The starting design was a 93-residue minibinder that lay with its first and third helices against helices of the target, an Hpt domain-containing protein from Thalassococcus.

Target sequence: MMSGQSTLEEGLSRIRQSFVTRLSGYSVDLLAFLAAPSSIETVDSALFALHKISGSAATLGFSELGMQSKQAEEILREDLTKYAYPSDISVDAVRVVYLTSQEILDASA

Starting design: NRRRRLRERYKEEYYEELEEIYEFYEEIKKAFEEDPEIREIFEDIIDAIEKRYEITLKLIDDDDDDADDALDAFLSLLMLFVQLVRQLRRRRQ

Computed backbone of the complex, before any changes:
């Protein structure tokens, strides 16, 4: 029977790994946006991915990713309200989230 | 609408996230069920966790716009539970 401390650490590791697995899917949505930022479908998928990341990443120990995702979501939503399309600043902010996600995914492979 | 279709697309992911969080909570509860100090402190938190699970499940079932935020809050509550268990174990060393 595993100790209580081992149960805690293994469970935390499992929850973090599940987040990393989902991050792989979010990363695909972010890449699709970067390839076609004028598409309403890719914009909607990127906003959802950014919101999911920003809501849980910091809680699970990915603080930089969480902060970057929150910033990118805010910038992109403001652009859509003001201009009805993503600016270069939005695209750059999402690219930062994508690149940080790729670092995490590479480190987990 | 597009936002609703996106949530339906990810609905299975929400159920998986909910069940992962709840399974971890159950493992912790089982690992410490014979510890009377931990059990005494946890009774109110356990009730809160069980109620949060039911509320979140209903929000997911109903495609409620709040489901995503409810999952995040549930994860935060679990992490609080983990920290409390860690603190109690430290005091015993």

Structures and outcomes alike were computed, with each verdict resting on a prediction model's interface score rather than an experiment.

Binder helix 1 ran from target D29 and F48, past the basic R22 and K52, to a largely nonpolar patch formed by target L8, G11, L12 and I15. Helix 3 lay alongside, reaching from target H51 across T59 and L60 to L8 and E9. Each mutant was made from the best design so far, called the reference, and compared with it. Swaps always refer to binder residues.

Y10→N with E20→N, both in helix 1, scored below the reference. N10 still touched target F48 but lacked the tyrosine's hydrogen bond to D29, while N20 kept the hydrogen bond to target S18 and gave up the salt bridge to R22. Packing on target L8 also thinned. Either swap could have been responsible.

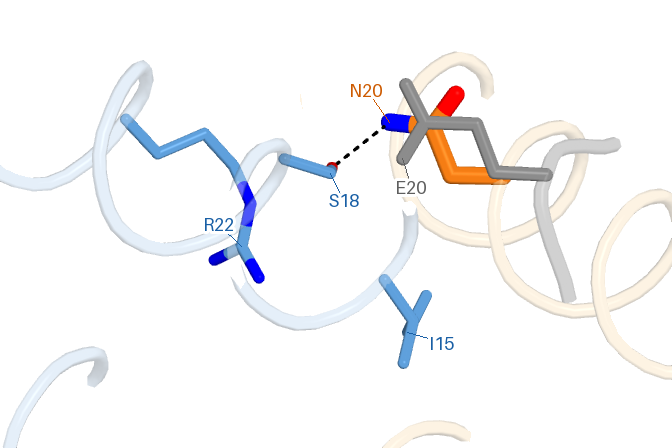
E20→N beside target I15, S18 and R22, with the old side chain gray, the new one orange and target residues blue. In every panel, a dashed line is a polar contact in that particular model; the text follows the consensus of the predictions, so the two can differ.

With F24→H in helix 1, predicted affinity fell sharply. The phenylalanine had covered target L8, G11, L12 and I15, whereas histidine lay against R14 and I15 and hydrogen-bonded to S18. Glycine leaves room on a helix surface for a flat hydrophobic ring, and the more polar histidine apparently left that space unfilled.

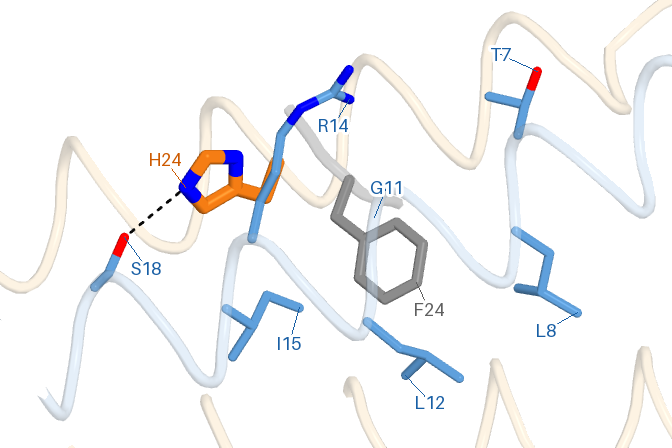
F24→H among target L8, G11, L12, R14, I15 and S18.

F32→Y, farther along helix 1, left predicted affinity about unchanged. The ring stayed on target G4, and its new hydroxyl bonded to the backbone of G4 and Q5, perhaps merely replacing bonds to water.

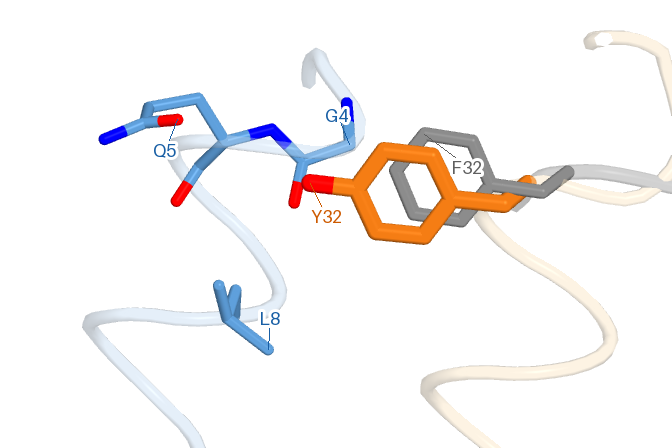
F32→Y near target G4, Q5 and L8.

The helix 1 mutant carrying R2→Y and F24→M had lower predicted affinity. Y2 reached target E41, where arginine had made no lasting contact. M24 held target G11, L12 and I15 but missed L8, suggesting that a flexible chain filled the patch less well than a ring, although the swaps were not separated.

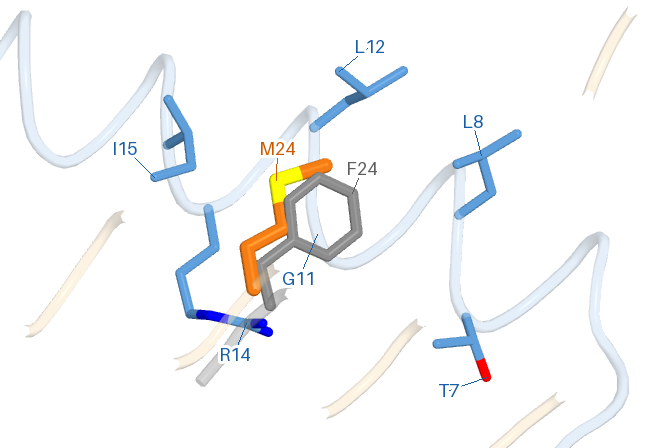
F24→M against target L8, G11, L12 and I15.

E27→D in helix 1 and D68→E in helix 3 together scored about level with the reference. The shorter D27 preserved the salt bridge to target R14. The longer E68 stayed on target H51 and traded its salt bridge with K52 for packing and a backbone hydrogen bond there. Both sites seemed to accept either acid.

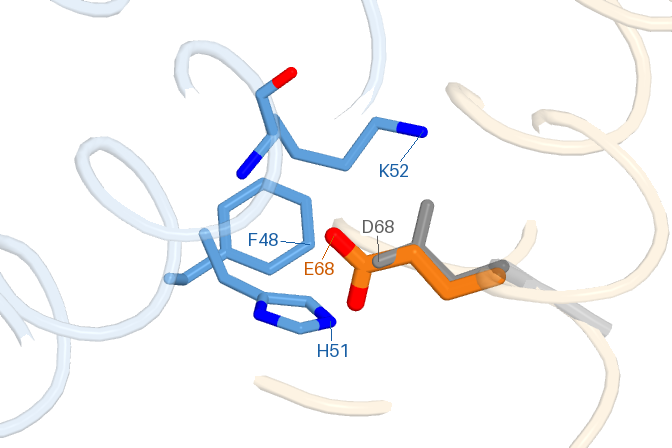
D68→E beside target F48, H51 and K52.

Combining I21→N and F24→L in helix 1 gave a far lower predicted affinity. I21 had only grazed target I15, while F24 had spanned the nonpolar patch. The mutant could not be placed reliably on the target, so no new contacts explained the result. Losing hydrophobic bulk on neighbouring helical turns was a plausible cause.

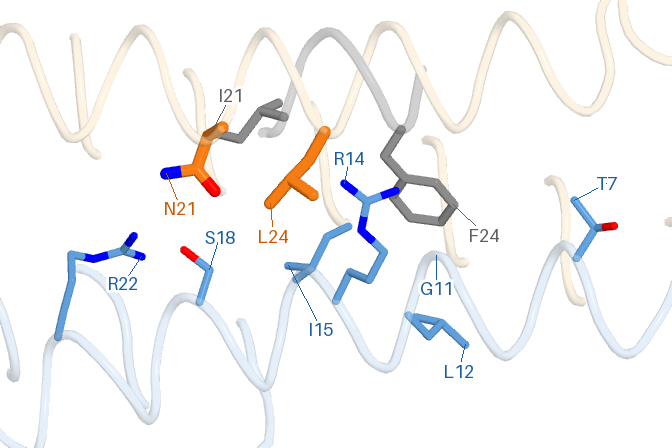
I21→N and F24→L facing target G11, L12, I15 and S18.

R86→N in helix 3 made little difference to predicted affinity. The salt bridge to target E9 disappeared, and asparagine only brushed Q5 and L8. This ion pair at the end of the interface apparently contributed little.

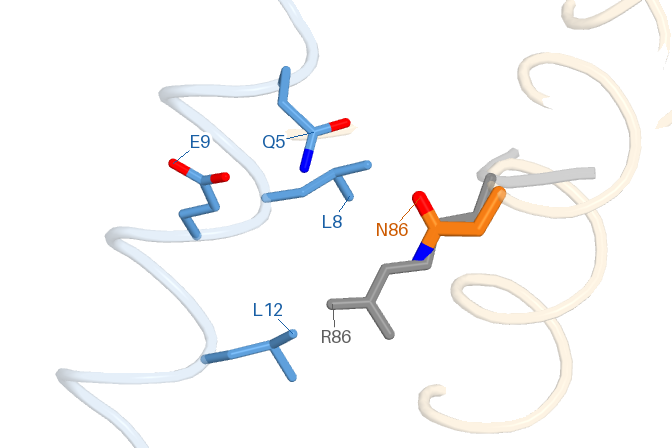
R86→N near target Q5, L8, E9 and L12.

Predicted affinity held about steady when R9→K accompanied F32→Y in helix 1. Lysine scarcely reached target D29, with which arginine had formed a salt bridge, and Y32 again bonded to the backbone of target G4. Since F32→Y alone had been neutral, the bridge looked dispensable.

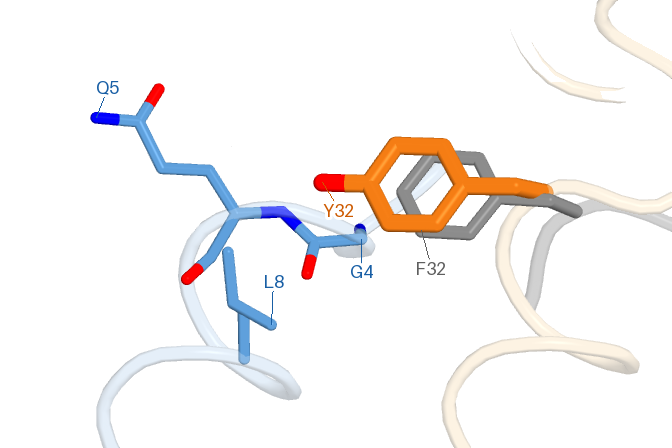
F32→Y alongside target G4, Q5 and L8.

R9→E in helix 1 plus D72→G in helix 3 scored below the reference. Position 9 lost its bridge to target D29 and now carried a like charge. G72 kept little of the aspartate's packing on target G55, and binder D69 lost its hydrogen bond to target H51. Charge repulsion, lost packing or glycine's tendency to loosen a helix could each have contributed.

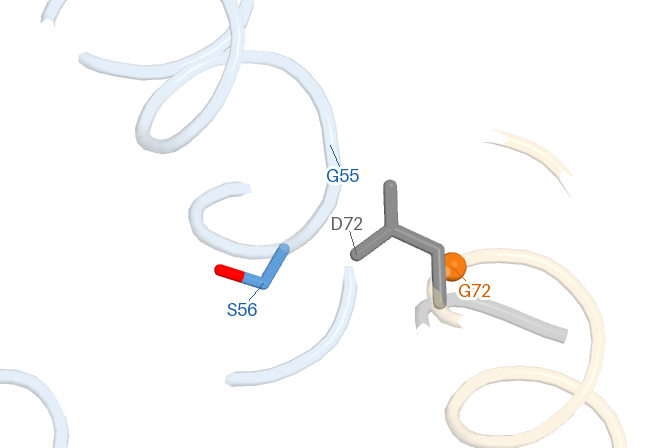
D72→G opposite target G55 and S56.

The helix 1 swap E17→Q scored on a par with the reference. Glutamate had formed salt bridges with target R22 and K52; glutamine still lay against R22 and hydrogen-bonded to K52. A polar side chain of the same reach seemed sufficient without the charge.

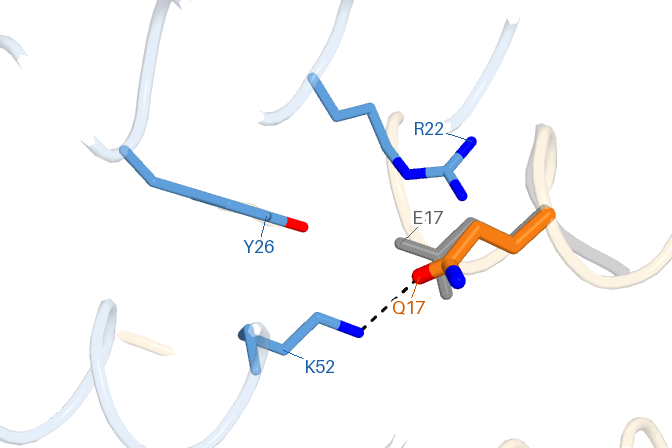
E17→Q among target R22, Y26 and K52.

With R2→N and Y10→F in helix 1, predicted affinity rose, and this mutant became the reference. Position 2, previously unengaged, hydrogen-bonded to target D44. Removing the hydroxyl at position 10 ended the bond to target D29, but the ring now packed against Y26 as well as F48. It may have settled better between these aromatic residues, though neither swap could be credited alone.

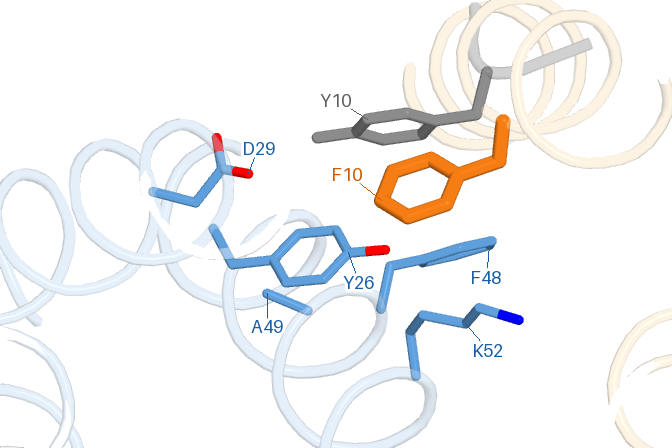
Y10→F beside target Y26, D29, F48 and K52.

Y14→N, one helical turn along, scored above that reference and was carried forward in turn. The tyrosine had rested on target F48 and K52 in the starting design but by now had no stable contact. Asparagine hydrogen-bonded to target K52, and binder F10 gained packing on the same lysine, although binder N2 lost its bond to target D44. The smaller polar residue probably gave the lysine's tip a partner while leaving room for the ring along its side.

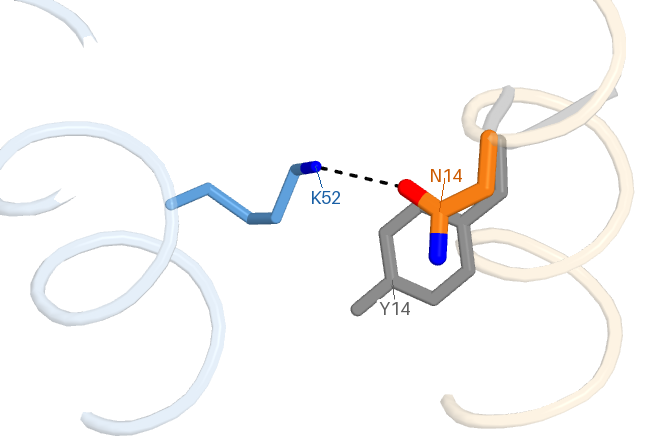
Y14→N next to target K52.

F10→Y together with F32→I lowered predicted affinity. The restored tyrosine regained target D29 but left Y26 and K52, and isoleucine lost the ring's contact with target G4. Binder R3 and L6 also lost the packing they had acquired on target D44 and F48, respectively. This fitted a preference for phenylalanine over tyrosine at position 10, but I32 could also have carried the cost.

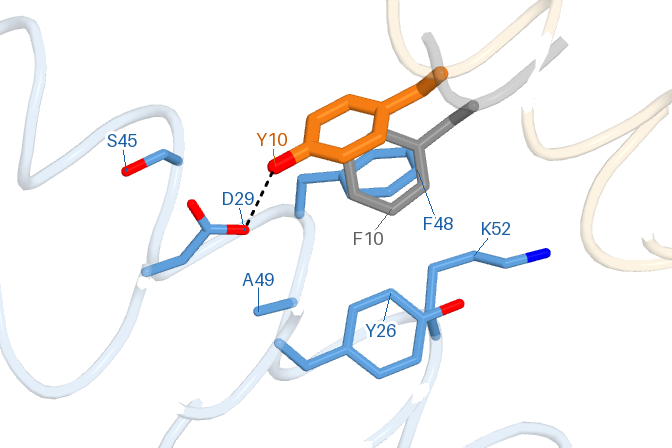
F10→Y among target Y26, D29, F48 and K52.

For F10→G with E27→H, predicted affinity was roughly unchanged. Glycine retained only a trace of contact with target F48, and histidine lost the salt bridge to target R14. Binder R9 moved onto target F48, perhaps compensating in part, but the contacts did not explain why such losses were tolerated.

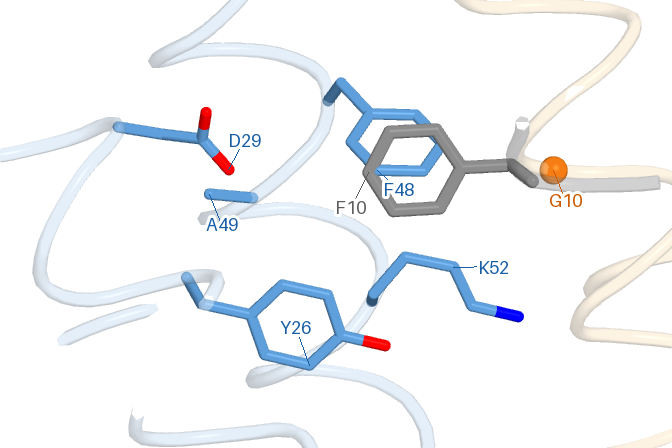
F10→G facing target Y26, F48 and K52.

E20→Y in helix 1 with R92→F in helix 3 scored far below the reference. Tyrosine replaced the hydrogen bond to target S18 and the salt bridge to R22 with packing on R14, I15 and S18, and the binder shifted on the target. Position 92 had no persistent target contact in either form, which pointed to the bulky, uncharged Y20 as the likelier cause.

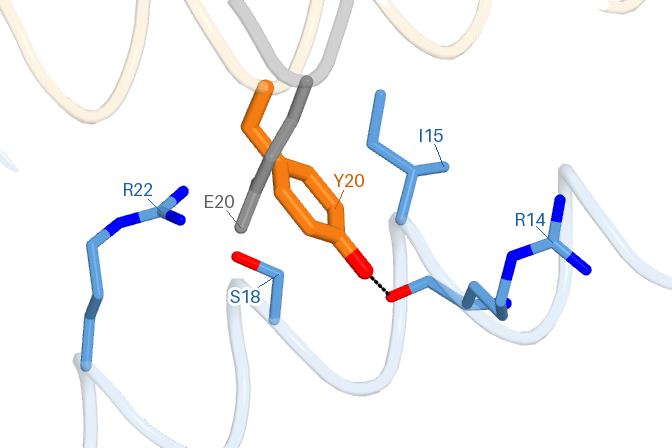
E20→Y beside target R14, I15, S18 and R22.

When L6→N was paired with E20→Y in helix 1, predicted affinity fell steeply. Leucine had rested on target D44, S45 and F48; asparagine instead hydrogen-bonded to D44 and the backbone of E41. Y20 touched target S18 without bridging to R22, and binder F10 slipped off target Y26 and K52. The shared swap strengthened the suspicion of Y20, though it was never tested alone.

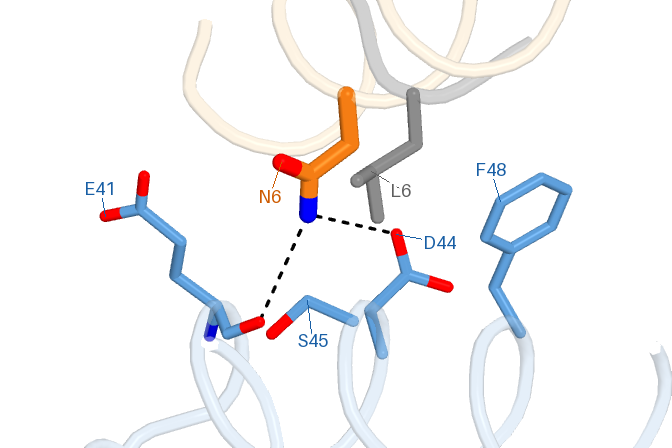
L6→N near target E41, D44, S45 and F48.

The best design overall carried R2→N, Y10→F and Y14→N. It scored far above the starting design, and its interface was predicted with confidence.

Final design: NNRRRLRERFKEENYEELEEIYEFYEEIKKAFEEDPEIREIFEDIIDAIEKRYEITLKLIDDDDDDADDALDAFLSLLMLFVQLVRQLRRRRQ

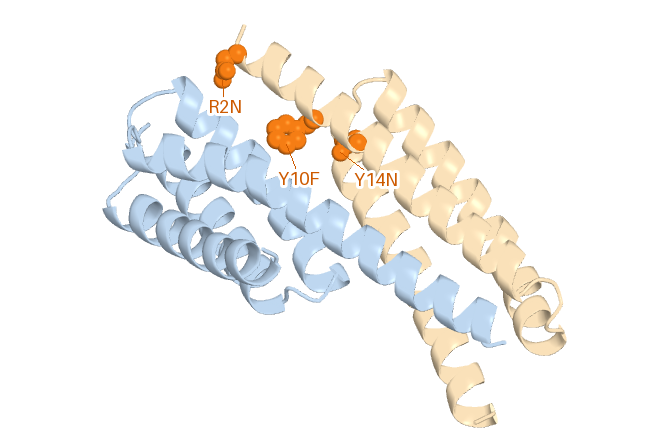
The final complex, with the target pale blue, the binder pale orange and the side chains changed from the start as orange spheres.

The predictions most clearly favored phenylalanine at binder position 24, covering target L8, G11, L12 and I15. Histidine there was very costly on its own, and mutants containing methionine or leucine also scored lower. They also favored glutamate at position 20, facing target S18 and R22, although that evidence came only from paired swaps. Around target Y26, F48 and K52, the preferred arrangement was a small hydrogen-bonding asparagine at position 14 with phenylalanine rather than tyrosine at position 10. The tolerated glycine mutant cautioned against calling that ring essential, and the contribution of N2 remained unresolved.

Binder L75, M79 and V82 supplied hydrophobic packing across target L8, L12, T59 and L60 but were never varied. Salt bridges from binder positions 9, 17, 27 and 86 appeared negotiable, and extra hydrogen bonds from position 32 brought no predicted gain. The predictions argued chiefly against a polar ring at position 24 and against trading the acid at position 20 for tyrosine. More tentatively, because each came with another swap, they disfavored asparagine at 6, 20 or 21, an acid at 9, isoleucine at 32 and glycine at 72.